Scientist: The target is a GrpB family protein from Halobacteria.

Target sequence: MPESTVEIVDYDPAWPTLFEREAERMRAVVDDHVVSIEHVGSTAVPGLAAKPIVDVCPVIEDADGVRTVSDLLDDAGWPRARERGDAWVEHQRVADSGQEYNVRVRPREVAIERYLLVREYLRAHPDARDEYARIKRGAAETYPDDVERYTLAKSGTVERIRERAREAGYADRIDL

Starting minibinder: GFEKLLDEIYDYVENKMTFKEKRESLQILLNLRDIGKKTGLFSPELMDFIQQAIDIFLEYILRF

Folding the sequences together gives this model.
Amino acid sequence: MPESTVEIVDYDPAWPTLFEREAERMRAVVDDHVVSIEHVGSTAVPGLAAKPIVDVCPVIEDADGVRTVSDLLDDAGWPRARERGDAWVEHQRVADSGQEYNVRVRPREVAIERYLLVREYLRAHPDARDEYARIKRGAAETYPDDVERYTLAKSGTVERIRERAREAGYADRIDL
Amino acid sequence: GFEKLLDEIYDYVENKMTFKEKRESLQILLNLRDIGKKTGLFSPELMDFIQQAIDIFLEYILRF
């Protein structure tokens, strides 16, 4: 279960390498069942301060494959943390080093709308990235022990970024 | 206990709620959880339902 403590750290250039190694392990188990494995969340944006938890999104063609991928991950060392219905699951792994990974199994359209639009926009707009970092640090200062209230506090900014990304046509640039 | 209701909430949040409504509902659920924790008056089943509802709304609030 995730802890409620919120810690924001400066961007760590190791995060992309940690993601690629985790994705490689994951492909050994699920490659035949996924469209792609995407680095999502704030650790996927160079220069963005974040919680030091690497978010990984195995993308599937549609909701029908979610249970198959989830069962494979659970059996292979990514324990299931949350699920609702047949279309939405989360897994977690803590490596021997202590590095934490959240795994979000999502259909293609959901991954684009909830994660990839924001990722691409922030990668392309350093001013927005830096503003979001300030907002995250402020939310963490307000709710240092409450990750849910932290998430709520920054949610308006994330939604505005997603809306800007959609209006700017970023959905057309994402090729999975 | 509350699985059918949680499925209905999931569908409603996905298909019928604006972003503002999602944020307001999450705030209410968090406050309700705090009341349950402070008073001890909610059954374990109700506390679990509240937490699962919180988790649904957090998914749609765009964690990033």

All structures and binding effects here are computed predictions, untested by experiment.

The first candidate is R63K, in the binder's tail. Arg63 pairs with target Glu90 and touches Thr151, but lies near the target's positive Arg82 and Arg104. Is that edit a predicted gain or loss?

Colleague: Neither, so the starting design remains the incumbent. Lysine loses the Glu90 and Thr151 contacts and keeps the positive neighbors, suggesting those contacts add little.

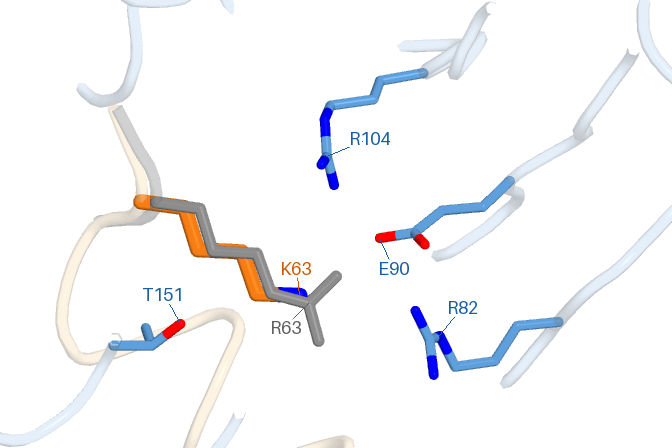
R63K beside target Arg82, Glu90, Arg104 and Thr151, with the old side chain gray, the new orange and target residues blue. Here and below, any dashes link polar atoms that lie close in one sampled model; the text goes by what most predictions agree on, which may be fewer bonds.

Scientist: Next come L30R and R33H in binder helix 2. Leu30 rests against target Glu148 and Arg149, with a backbone hydrogen bond to the latter, while binder Arg33 pairs with Glu148. Is predicted binding worse?

Colleague: Yes, far worse, and both are dropped. The binder cannot be placed reliably, so its contacts are unknown. Arginine may repel target Arg149, and the mostly neutral histidine may forfeit the salt bridge, but their effects cannot be separated.

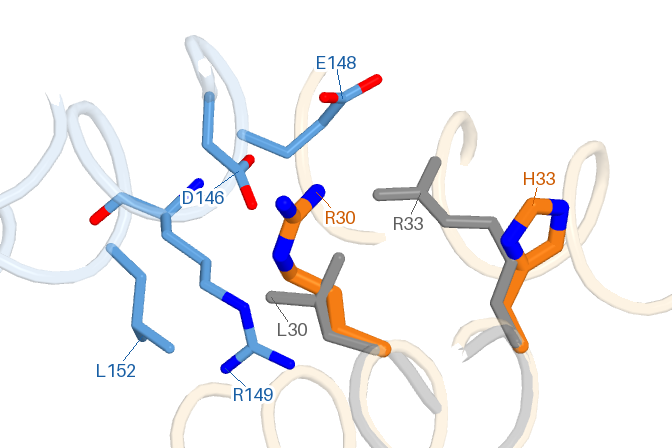
L30R and R33H laid onto the incumbent's pose, near target Asp146, Glu148, Arg149 and Leu152.

Scientist: I54Y replaces a helix 3 isoleucine that grazes target Glu148. Pick the word for its modeled binding: stronger or weaker?

Colleague: Neither; about equal, so Ile54 stays. Tyrosine settles against Glu148, but binder Leu58 loses hold of that residue and target Thr151. Nearby charges gain both attractions and repulsions, so the changes may cancel.

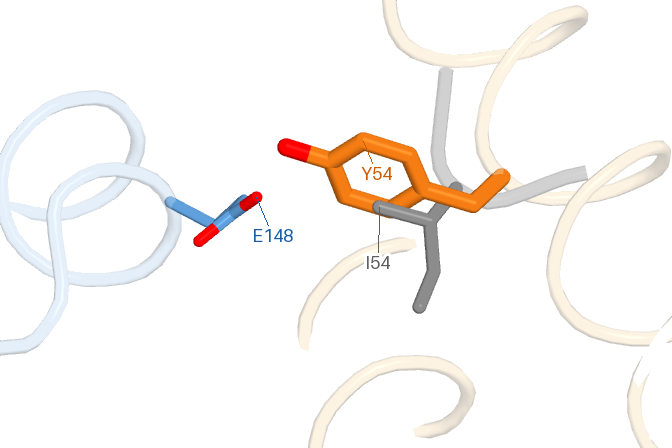
I54Y beside target Glu148.

Scientist: In helix 1, Glu3 forms a salt bridge with target Arg84. Assess whether E3L damages binding.

Colleague: It doesn't; predicted binding is stable, and the incumbent stands. Leucine only brushes Arg84. Binder Asp7 also pairs with that arginine, which may cushion the loss.

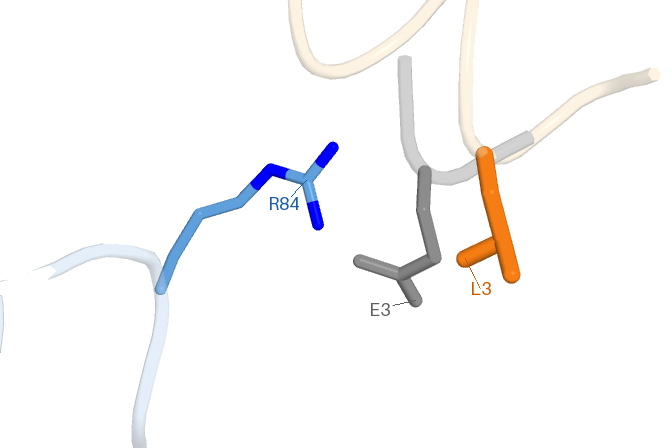
E3L beside target Arg84.

Scientist: Tyr10, also in helix 1, lies against target Arg84 and Trp88. Would Y10F be a gain or a loss?

Colleague: Neither one in the predictions, so tyrosine stays. Phenylalanine keeps both contacts, suggesting the hydroxyl is dispensable.

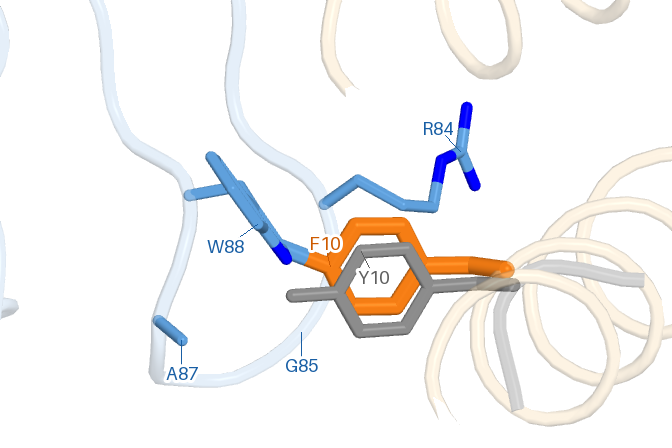
Y10F near target Arg84, Gly85, Ala87 and Trp88.

Scientist: L6A and F19I come together. Leu6 in helix 1 touches target Arg84, and Phe19 in helix 2 covers target Ser155, Gly156 and Glu159. Is this candidate expected to bind worse?

Colleague: No, it's comparable, and neither edit is kept. Alanine makes no lasting contact, and isoleucine just reaches Glu159. Elsewhere, hydrogen bonds shift and binder Glu59 gains a salt bridge to target Arg84, perhaps offsetting the lost packing.

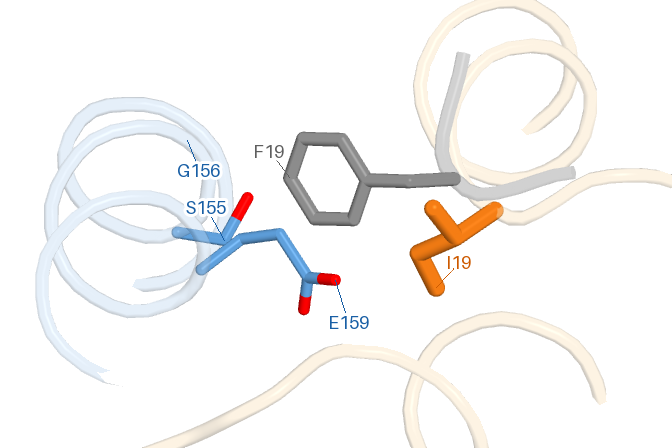
F19I near target Ser155, Gly156 and Glu159.

Scientist: R33K changes the helix 2 arginine paired with target Glu148. Is predicted binding stronger or weaker?

Colleague: Stronger, making this the incumbent. Lysine keeps the salt bridge, while binder Leu62 loses contact with target Glu159. Lysine's more compact charged group may fit better, but the contacts don't explain the gain.

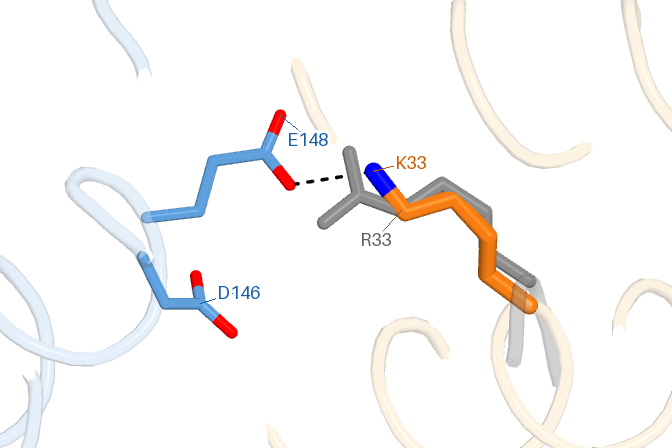
R33K near target Asp146 and Glu148.

Scientist: Arg23 and Gln27 in helix 2 both lean on target Leu152. Does combining R23Q with Q27H damage binding?

Colleague: It doesn't; predicted binding improves, and both join Lys33 in the incumbent. Each still touches Leu152, and Gln23 hydrogen-bonds to target Ser155. That bond may help, although Arg23 makes one too in the starting design, and neither edit appears alone.

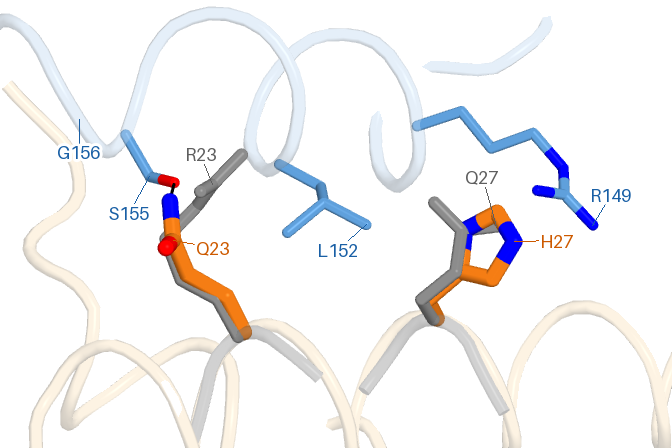
R23Q and Q27H near target Arg149, Leu152, Ser155 and Gly156.

Scientist: Ile61 ends helix 3, against target Leu152 and Ser155. Would I61P be a gain or a loss?

Colleague: Neither, as modeled, so isoleucine stays. Proline only skims target Ser155 and Val158. It usually disrupts helices, but there may be little to disrupt at the very end.

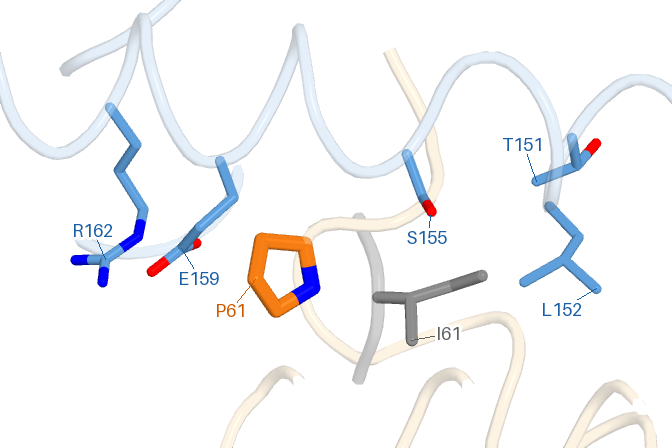
I61P near target Thr151, Leu152, Ser155, Glu159 and Arg162.

Scientist: Asp55 in helix 3 touches target Arg82 and Trp88, close to the target's similarly negative Glu148. Is D55I worse at binding than the incumbent?

Colleague: No, they're predicted to be comparable, and it isn't kept. Isoleucine preserves both contacts and removes the repulsion. Losing a negative charge near Arg82 might offset that relief.

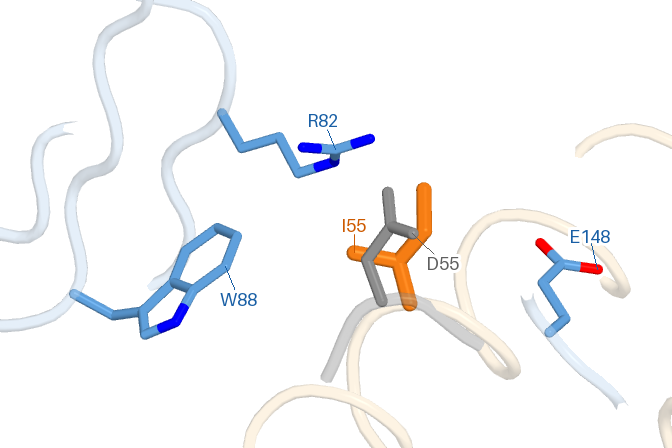
D55I near target Arg82, Trp88 and Glu148.

Scientist: L30W enlarges the helix 2 leucine seated on target Glu148 and Arg149. Which word fits its predicted binding, stronger or weaker?

Colleague: Weaker, by a wide margin, so Leu30 stays. Tryptophan touches both, hydrogen-bonds to Glu148 and reaches target Leu152. However, binder Asn31 and Asp34 lose their polar links to Arg149, and binder Gln23 loses its bond to target Ser155. The bulky ring probably keeps helix 2 from seating properly.

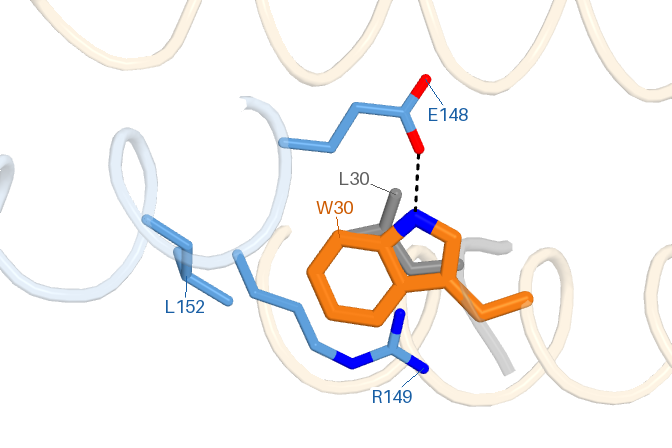
L30W near target Glu148, Arg149 and Leu152.

Scientist: D55E lengthens the binder's aspartate beside target Arg82, Trp88 and Glu148. Assess whether that harms binding.

Colleague: It doesn't; computed binding holds steady, and Asp55 remains. Glutamate keeps Arg82 but leaves both Trp88 and the repelling Glu148, plausibly an even trade.

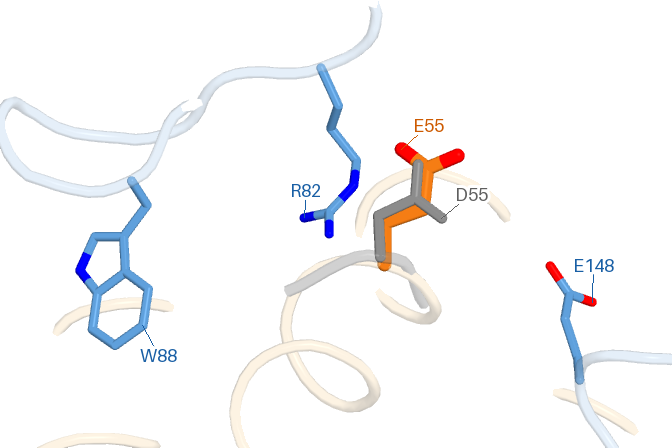
D55E near target Arg82, Trp88 and Glu148.

Scientist: Y10L removes the helix 1 ring that meets target Arg84 and Trp88. A predicted gain or loss?

Colleague: Neither one, so the incumbent is unchanged. Leucine retains only the Arg84 contact, suggesting this position doesn't need an aromatic ring.

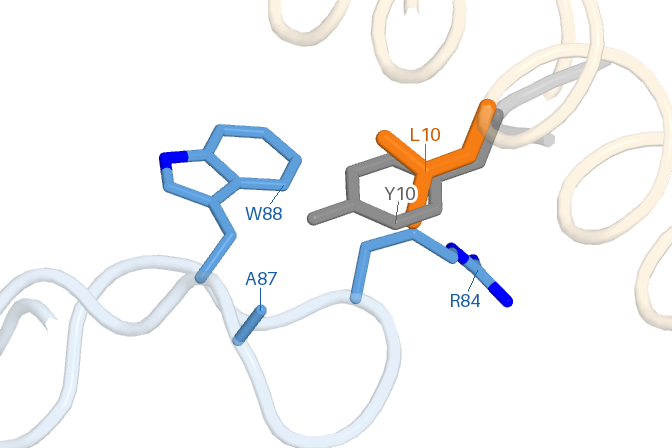
Y10L near target Arg84, Ala87 and Trp88.

Scientist: Glu59 in helix 3 forms salt bridges with target Arg106 and Arg114 and hydrogen bonds with target Trp88 and Tyr115, near the target's negative Glu90. Does E59D bind worse?

Colleague: No, the predictions are comparable, and Glu59 stays. Aspartate loses the Tyr115 bond and the packing against Arg114, but avoids Glu90. Both salt bridges and the Trp88 contacts survive, which may be what counts.

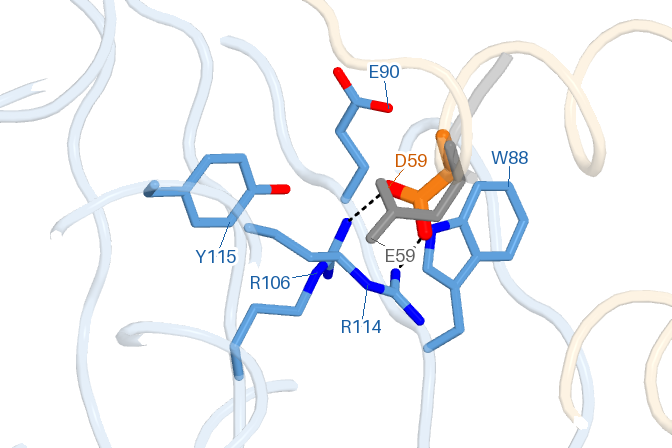
E59D among target Trp88, Glu90, Arg106, Arg114 and Tyr115.

Scientist: Its helix neighbor Tyr60 lies along target Arg114 and hydrogen-bonds to it. With Y60A, is binding stronger or weaker?

Colleague: Stronger in the predictions, so Ala60 enters the incumbent. Alanine hardly reaches Arg114, while binder Glu3 gains a backbone hydrogen bond with target Arg84 and binder Tyr10 meets target Gly85. Removing the ring may let helix 1 settle more favorably.

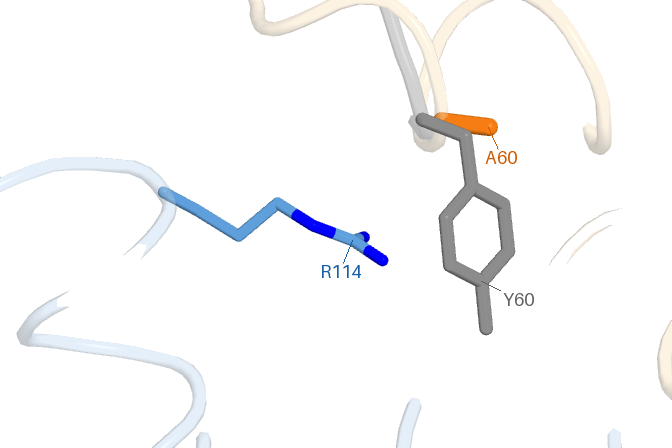
Y60A beside target Arg114.

Scientist: Binder Glu3 now holds target Arg84 by a salt bridge and that backbone bond, while Asn31 in helix 2 hydrogen-bonds to target Arg149. Assess whether E3W with N31H damages binding.

Colleague: It does; predicted binding suffers, and neither is kept. Each new residue only grazes its arginine. The lost polar bonds are a likely cause, though either edit could be responsible.

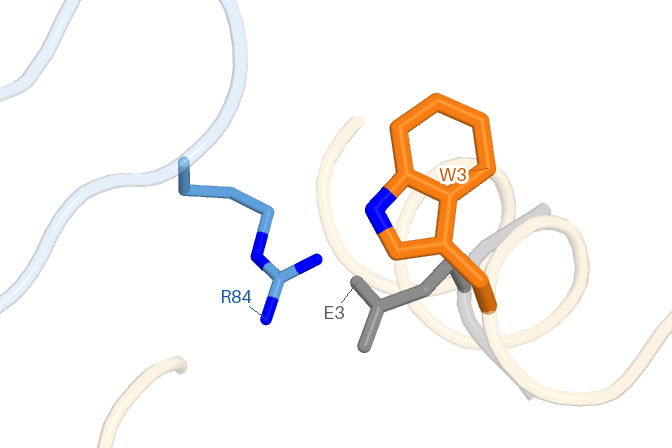
E3W beside target Arg84.

Scientist: R63H changes the tail arginine paired with target Glu90, near target Arg82 and Arg104. Would it be a gain or a loss?

Colleague: Neither is predicted, so Arg63 stays. Histidine rests against Arg104, shedding both the salt bridge and the repulsions, which may balance out.

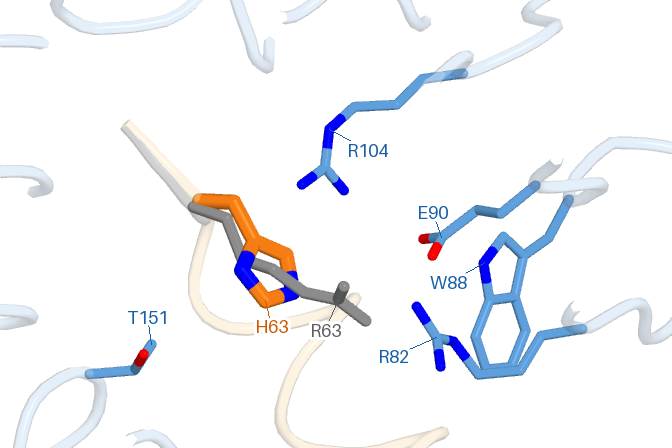
R63H near target Arg82, Trp88, Glu90, Arg104 and Thr151.

Scientist: Which candidate ranks best overall?

Colleague: The one carrying R23Q, Q27H, R33K and Y60A. It is predicted to bind far better than the start, with a confidently modeled interface.

Its sequence: GFEKLLDEIYDYVENKMTFKEKQESLHILLNLKDIGKKTGLFSPELMDFIQQAIDIFLEAILRF

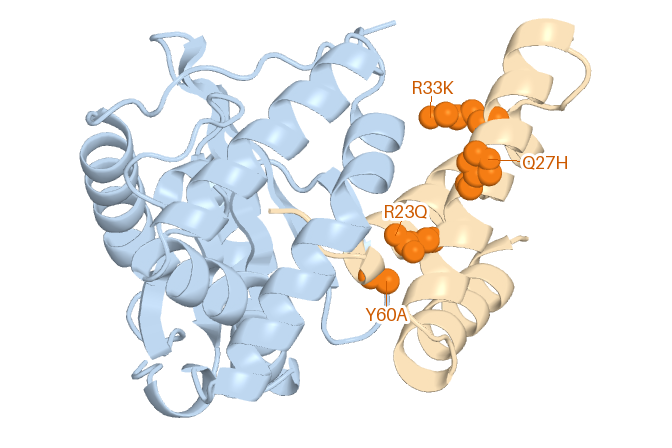
The final complex, with the target pale blue, the binder pale orange and side chains that differ from the start as orange spheres.

Scientist: What does this target want from a binder?

Colleague: On helix 2, the predictions favor a medium-sized hydrophobic Leu30 against target Glu148 and Arg149. Around it, binder Lys33 pairs with the glutamate, and binder Asn31 and Asp34 hold the arginine. Binder Gln23 and His27 are favored together over target Leu152.

On helix 3, either acid at position 59 suits target Arg106 and Arg114, and alanine is preferred to tyrosine at 60. Helix 1 offers target Arg84 acidic partners, plus an aromatic residue or leucine at 10. The binder's Phe64 nestles among target Val45, Val118, Leu122 and Val158 and looks like an anchor, though no candidate tests it.

Binder positions 55 and 63 tolerate the substitutions tried. The predictions argue against tryptophan at 30, L30R with R33H, and E3W with N31H, all of which alter residues facing target Arg149.